A phenylalanine in a loop near the target's end is the most distinctive feature of this site: a large, flat, greasy ring beside a cluster of arginines. The target is a tetratricopeptide repeat protein from Bradyrhizobium, a member of a helical family whose members often bind other proteins.

Target sequence: MDPRKRRVGAASYERIRRFDLADQAYAQAIRLGGETVQILNDQGYSYMLRGNLSAARRKFEKAYSLDPGNPVIANNLELLNGSRRFIERPPNNQP

The binder is an 88-residue miniprotein. Starting binder sequence: MSEEERRRTLRMLEEAIEETEERLARSGLSPEDREKVEKSLEFMRFLYLVLKNPGKYAPTFRLNADRVEEILEEQKRFVEEVFREAEQ

Computed backbone of the complex, before any changes:
């Protein structure tokens, strides 16, 4: 089974708020193709949708350690940093 | 989502974020309740930043105006409940 198909299935479960099933789909994708940057990034988004910012950060940090040149991952970490301390007025680099 | 819808939704998010930040700054919430509101704020800011940059974050098609507005209303109700429970 292609790990990408498992990842797509997880997105469907997230739309209906079955995060338990989404996590099982991610676990299966990891068993089939390893803990890739793409899977880690999608897991981070999944945790953001649940409001679990700590878990999301851990996933994005792991993804960044695997591919620090990846602008999507860097942007996700900046999102978490910006969303955490918005009240101090973010810099004038628009998100 | 049209650019007009996107701008309108971003305005709604910005207004909710500002209102919640102001209320939080004036509140005497417990550390636990403050964390709940701060988590909701972080989620609203996340939605704002994602919608502001629709081409940067996949899958962007999961976040249309109606979906974001629905999530925003849920967050506003949650925040209201936290403040209401703490008003004693």
């Amino acid at each position: 089974m292609d790990p990408r198909k498992r990842r797509v299935g997880a997105a469907s479960y997230e739309r209906i708020r079955r995060f338990d099933l989404a996590d099982q789909a991610y676990a299966q994708a990891i068993r089939l193709g390893g803990e890739t940057v793409q899977i880690l990034n999608d897991q981070g988004y999944s945790y953001m949708l649940r409001g679990n910012l700590s878990a999301a950060r851990r996933k994005f940090e792991k993804a960044y350690s695997l591919d620090p040149g990846n602008p999507v991952i860097a942007n996700n970490l900046e999102l978490l940093n910006g969303s955490r301390r918005f009240i101090e007025r973010p810099p004038n680099n628009q998100p | 989502m049209s650019e007009e819808e996107r701008r309108r939704t971003l305005r709604m998010l910005e207004e909710a974020i500002e209102e919640t930040e102001e209320r939080l700054a004036r509140s005497g919430l417990s550390p636990e309740d403050r964390e709940k509101v701060e988590k909701s704020l972080e989620f609203m800011r996340f939605l704002y930043l994602v919608l502001k940059n629709p081409g940067k974050y996949a899958p962007t098609f999961r976040l249309n105006a109606d979906r974001v507005e629905e999530i925003l209303e849920e967050q506003k109700r949650f925040v209201e409940e936290v403040f209401r429970e703490a008003e004693q």

The phenylalanine is the target's F86. In the starting model, the binder's helix 2 supplies most of the contact: R45 and Y48 lie against F86, E42 and R45 reach S83, F43 and F46 meet M48, and L49 and V50 cover L79. In the loop that follows, Y57 touches N75 and L79. On helix 4, E74 forms a salt bridge with the target's R17.

Structures and outcomes alike are computed, judged from modelled complexes and not measured, so whether any design really binds is unknown. Each design below is compared with the parent sequence, the best one so far.

## R45→D, L49→M and N53→P

Computationally, the binder carrying R45→D, L49→M and N53→P binds unfavorably compared with the parent sequence, which stays as it was. In the parent, R45 lies against the target's S83 and F86, and L49 against L79; N53, in a loop, has no lasting contact. The new model is too uncertain to show what replaces them. Reversing the charge at 45 may contribute, but the three replacements cannot be separated.

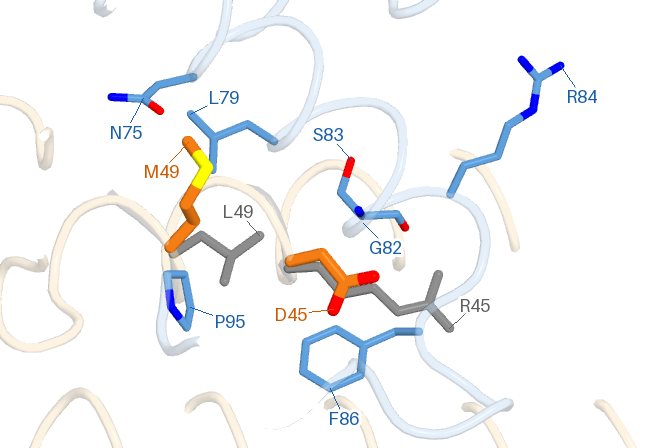
Binder replacements R45→D and L49→M laid onto the earlier pose, with old side chains gray, new ones orange and target residues, including L79, S83 and F86, blue. The close-ups each come from a single predicted structure, whose polar contacts are dashed; the discussion ignores those that don't recur across predictions.

## E70→G

The predicted affinity flag for E70→G reads down, and the parent sequence is kept. E70 sits on helix 4 without a steady partner on the target, so no lost contact explains the result. Glycine is unusually flexible and tends to loosen helices, which may be the reason. The replacement's own pose is not reliable.

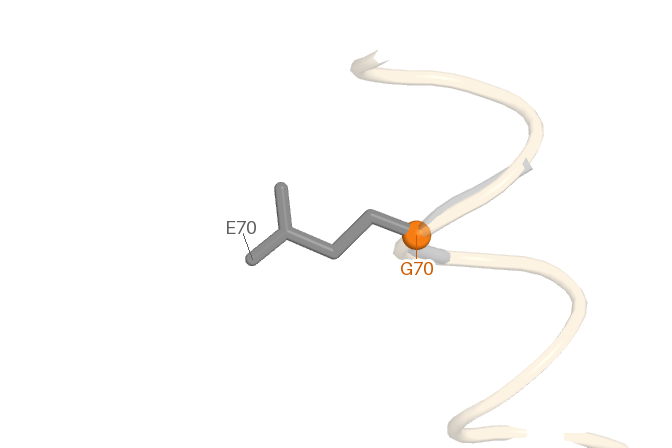
Binder replacement E70→G laid onto the earlier pose, with no target residue close enough to be drawn.

## F46→M, P59→K and F78→Y

For this binder, F46→M, P59→K and F78→Y together are predicted to help binding by a large margin, and all three carry forward. F46 touches only the target's M48; M46 touches M48, L53 and L79, three greasy residues that plausibly suit a greasy, flexible side chain. Positions 59 and 78 show no steady contact before or after. Elsewhere, the side chain of R67 gains a hydrogen bond to the backbone of the target's E14. The gain belongs to the group, not to M46 alone.

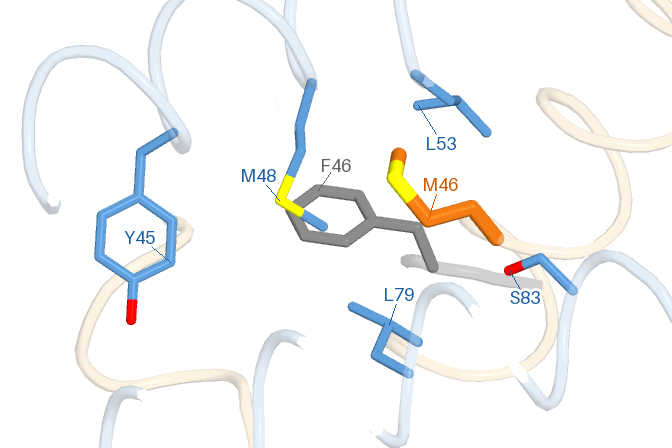
Binder replacement F46→M beside the target's Y45, M48, L53, L79 and S83.

## E42→K, R45→E and L63→I

In silico, E42→K, R45→E and L63→I together should lower affinity for the target strongly, so none is kept. In the parent sequence, E42 rests on the target's R84, R45 covers S83 and F86, and L63 only grazes L49. The new contacts cannot be read with confidence. K42 would put a positive charge near R84, a likely source of repulsion, though the other two replacements may matter as much.

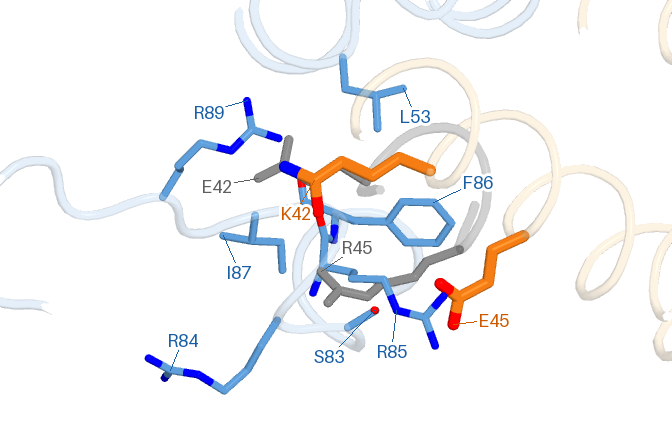
Binder replacements E42→K and R45→E near the target's S83, R84 and F86.

## R45→P

Computationally, the binder carrying R45→P binds far less favorably than the parent sequence, which remains in place. This replacement stands alone, so the predicted loss is its own. R45 lies against the target's S83 and F86 from within helix 2. Proline disrupts helices and lacks arginine's long, charged side chain; either could explain the loss, and the model offers no dependable pose to decide.

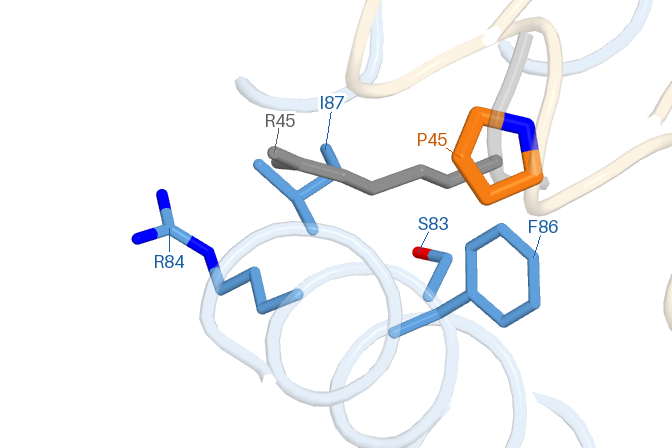
Binder replacement R45→P near the target's S83, R84, F86 and I87.

## F43→V, L49→K and E74→Q

The predicted affinity flag for F43→V, L49→K and E74→Q reads sharply down, and the parent sequence stands. F43 covers the target's L49, R50 and G51; the binder's own L49 meets L79 and G82; E74 holds its salt bridge with R17. Glutamine has no charge with which to keep that bridge, which may be part of the cost. The new pose is untrustworthy, and the shares of the three stay unknown.

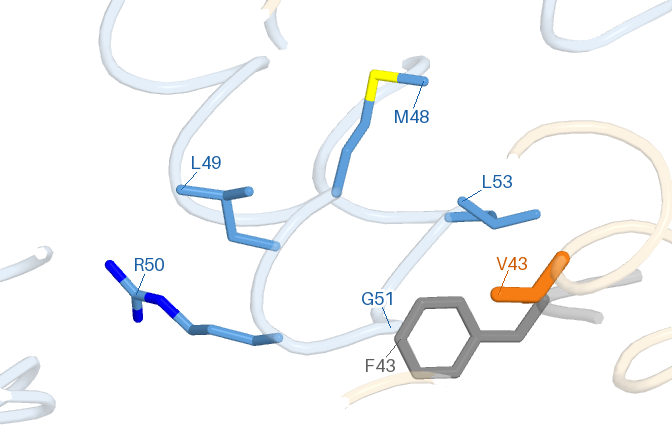
Binder replacement F43→V near the target's M48, L49, R50, G51 and L53.

## R7→E

For this binder, R7→E is predicted to help binding, and it joins the parent sequence. Position 7, on helix 1, has no steady contact with the target before or after. Elsewhere, K59 comes to rest on the target's V72, while R67 loses its hydrogen bond to the backbone of E14. The replacement is alone, so the gain is its own, but these contacts do not explain it.

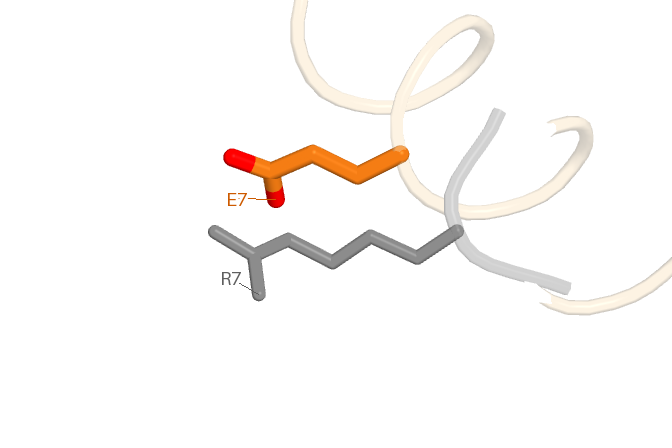
Binder replacement R7→E, with no target residue close enough to be drawn.

## V50→Q, R67→K and E70→A

In silico, V50→Q, R67→K and E70→A together should lower affinity for the target strongly, and they are dropped. V50 rests on the target's L79, which Q50 only brushes; a polar side chain is probably a poorer match for leucine. R67 sits near R17, a like charge, while K67 lightly meets R15. A70 loses a slight contact with R17. The whole pose shifts, and R45 leaves F86, K59 leaves V72 and F61 leaves L79, so no single replacement can be blamed.

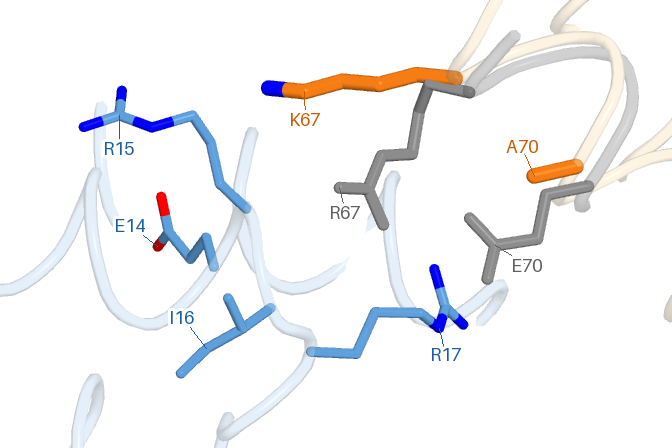
Binder replacements R67→K and E70→A near the target's E14, R15, I16 and R17.

## E38→P, R45→E and E74→T

Computationally, the binder carrying E38→P, R45→E and E74→T binds far less favorably than the parent sequence, which is unchanged. E38 only grazes the target's I87, R45 covers F86 and I87, and E74 pairs with R17. No reliable pose shows the replacements' contacts. Proline within helix 2 is a likely disturbance, but threonine also gives up the charge that pairs with R17, and the effects are not isolated.

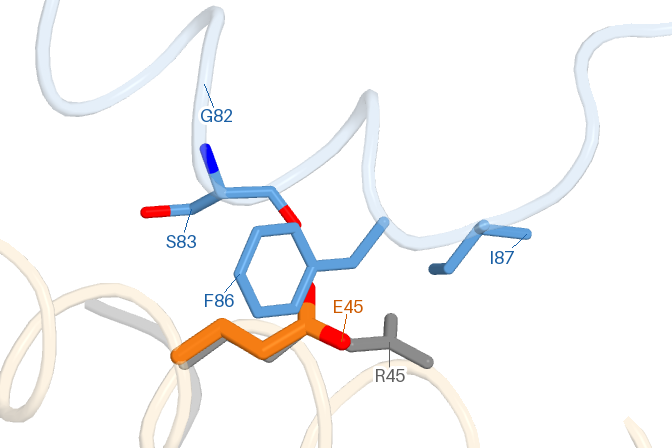
Binder replacement R45→E laid onto the earlier pose, near the target's G82, S83, F86 and I87.

## F43→Y, M46→F and R67→S

The predicted affinity flag for F43→Y, M46→F and R67→S reads sharply down, so the parent sequence is retained. Y43's side chain gains a hydrogen bond to the backbone of the target's L49 and keeps G51, but loses M48 and R50. F46 keeps M48, L53 and L79. S67 removes the like charge near R17. Elsewhere, K56 loses a backbone hydrogen bond to N75, T60 loses one to N76, and K59 leaves V72. These losses may outweigh the gain, but their cause is not isolated.

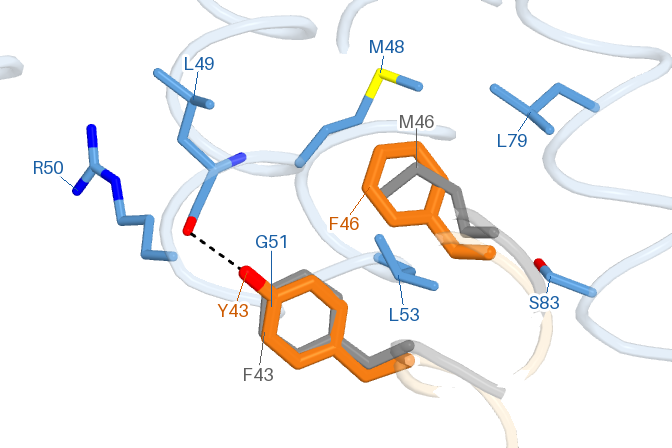
Binder replacements F43→Y and M46→F near the target's M48, L49, G51, L53 and L79.

## V50→L, Y57→I and E74→H

For this binder, V50→L, Y57→I and E74→H together are predicted to hinder binding strongly, and none is kept. V50 lies on the target's L79, Y57 on N75 and L79, and E74 bridges to R17. The model gives no clear replacement contacts. Isoleucine lacks tyrosine's aromatic ring and hydroxyl, a possible reason, though the group does not test it separately.

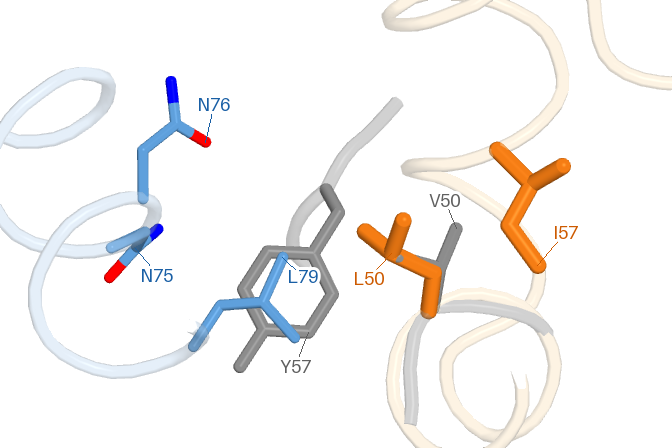
Binder replacements Y57→I and V50→L laid onto the earlier pose, near the target's N75, N76 and L79.

## F43→Y, T60→A and N64→F

In silico, F43→Y, T60→A and N64→F together should raise affinity for the target by a large margin, and all three carry forward. Y43's side chain hydrogen-bonds to the backbone of the target's M48 and L49 and touches G51 and L53. A60 gives up hydrogen bonds to N41 and N76. F64, where N64 had no steady contact, covers M48 and L49, a plausible greasy match. The pose shifts: I17 reaches F86, and K59 and L63 reach Y45, while F61 leaves Y45 and M48 and K59 leaves V72. The credit stays shared.

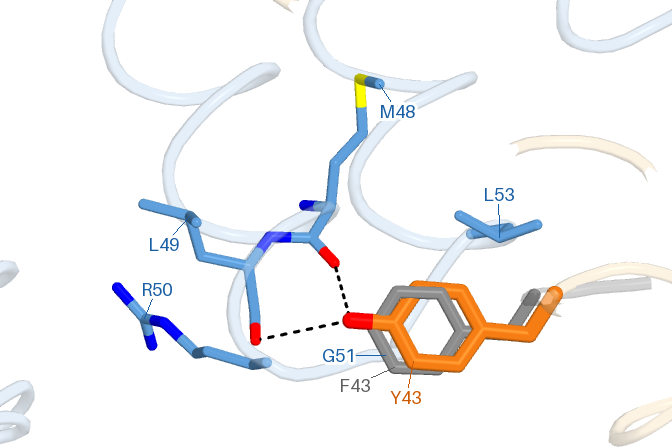
Binder replacement F43→Y near the target's M48, L49, R50, G51 and L53.

## K39→Q, M46→F and Y78→K

Computationally, the binder carrying K39→Q, M46→F and Y78→K binds comparably to the parent sequence, which stays. F46 keeps the target's M48, L53 and L79 and adds L80, but the backbone hydrogen bond from position 46 to S83 disappears. Positions 39 and 78 have no steady contact either way. E42 gains L53 and K56 no longer rests on N75. Both side chains at 46 are greasy, which may be why little changes.

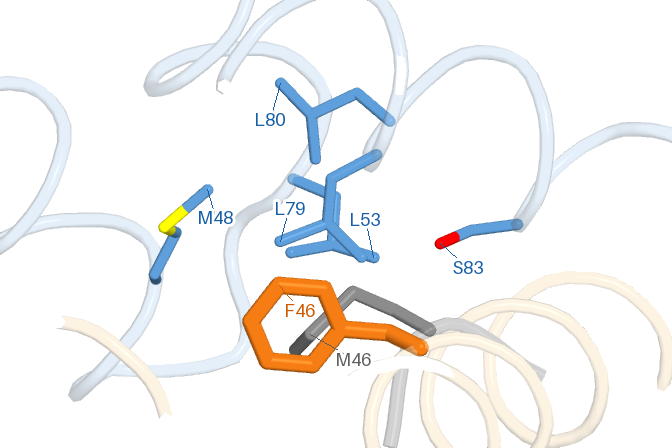
Binder replacement M46→F near the target's M48, L53, L79, L80 and S83.

## M46→F, K59→R and A86→E

The predicted affinity flag for M46→F, K59→R and A86→E reads flat, and the parent sequence is kept. F46 again adds L80 and loses the backbone hydrogen bond to S83. R59 stays against the target's Y45 and gains a salt bridge with D42, as opposite charges allow. E86 meets nothing steady. E42 gains L53 and K56 leaves N75. The extra salt bridge brings no clear predicted benefit in this company.

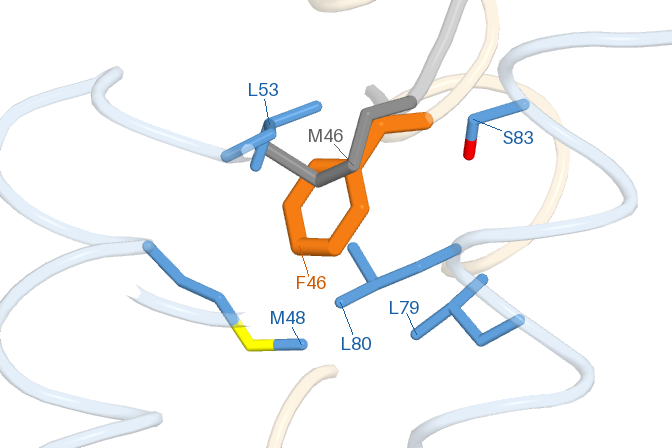
Binder replacement M46→F near the target's M48, L53, L79, L80 and S83, in the design that also carries K59→R and A86→E.

## R45→Q

For this binder, R45→Q is predicted to be binding-neutral, and the parent sequence does not change. Q45 stays against the target's S83 and F86 but loses the side-chain hydrogen bond to S83's backbone. M46 also loses its backbone hydrogen bond to S83, and Y48 leaves F86, while E42 gains L53. Glutamine is polar and fairly long, which may be enough to hold the main contacts without a charge.

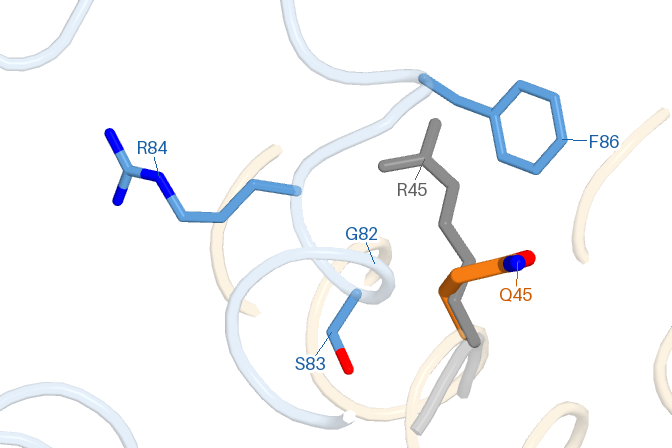
Binder replacement R45→Q near the target's G82, S83, R84 and F86.

## E42→N, Y43→F and Y57→F

In silico, E42→N, Y43→F and Y57→F together should lower affinity for the target strongly, so all are dropped. N42 leaves R84 and only skims L53 and S83. F43 lacks the hydroxyl, and the hydrogen bonds to the backbone of M48 and L49 are gone; it touches R50 and G51. F57 keeps N75 and L79. M46 loses its backbone hydrogen bond to S83, and K56 leaves N75. Lost polar contacts are a plausible reason, but not one traceable to a single replacement.

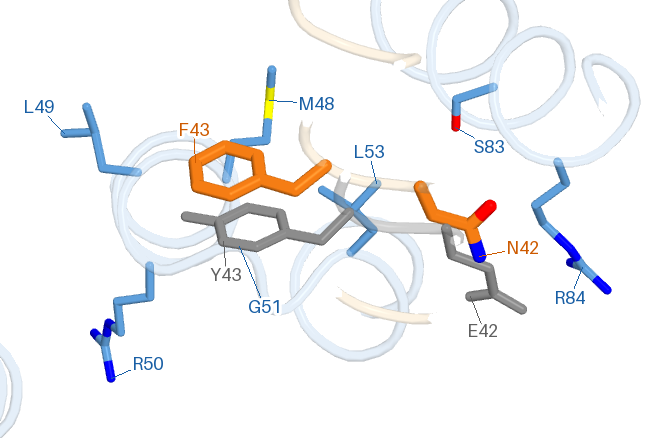
Binder replacements Y43→F and E42→N near the target's M48, L49, G51, S83 and R84.

## L63→S

Computationally, the binder carrying L63→S binds unfavorably compared with the parent sequence, which is kept. L63, on helix 3, lies against the target's Y45; S63 has no steady contact. Small, polar serine probably cannot replace leucine's greasy surface. I17 also leaves F86, and new contacts from E42 to L53, Y43 to R50 and R45 to I87 do not offset the predicted loss.

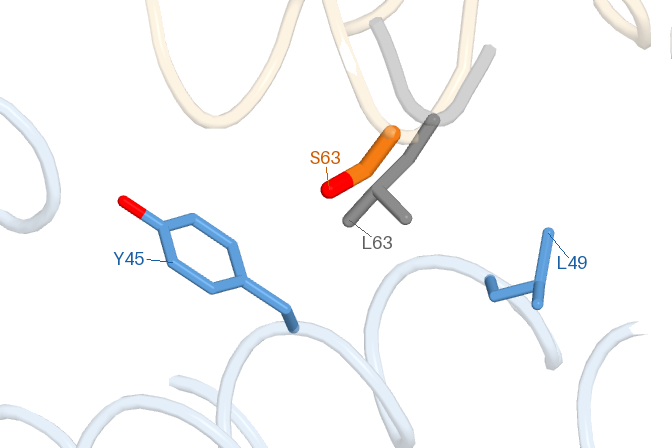
Binder replacement L63→S near the target's Y45 and L49.

## What this target wants

The overall best is the design that introduces Y43, A60 and F64, on top of M46, K59, Y78 and E7. It is predicted to be far better than the start. Final binder sequence: MSEEERERTLRMLEEAIEETEERLARSGLSPEDREKVEKSLEYMRMLYLVLKNPGKYAKAFRLFADRVEEILEEQKRYVEEVFREAEQ

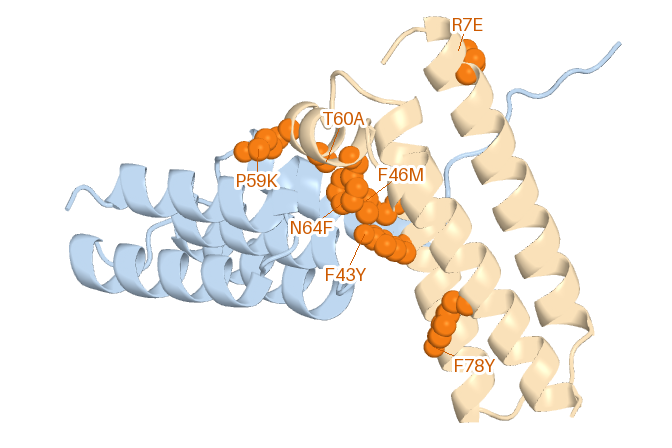
The whole final complex, with the target pale blue, the binder pale orange and the side chains that differ from the start shown as orange spheres.

The predictions favor a helix 2 that is greasy in the middle and polar toward the target's S83, R84 and F86. Position 45 wants a long polar side chain: arginine and glutamine come out alike, and proline alone is strongly unfavorable. Acids there appear only in losing groups. Position 46 accepts methionine or phenylalanine against M48, L53 and L79. Leucine at 49 and valine at 50 suit L79; every group that changes them loses, though none isolates them.

At 43, tyrosine can bond to the target's backbone, but it appears in both a losing and a winning group, so its value depends on its surroundings. Acids at 42 and 74 face R84 and R17, and tyrosine at 57 meets N75 and L79. Keeping them is the cautious choice, since their replacements fare badly only in company.

On helix 3, leucine at 63 has the clearest support, against Y45. Phenylalanine at 64 offers a greasy partner for M48 and L49, and lysine or arginine at 59 can rest on Y45. Away from the contacts, glutamate at 7 is favored for reasons the model does not show, and glycine at 70 is best avoided. So are proline inside helix 2 and small polar side chains where the target offers a greasy surface.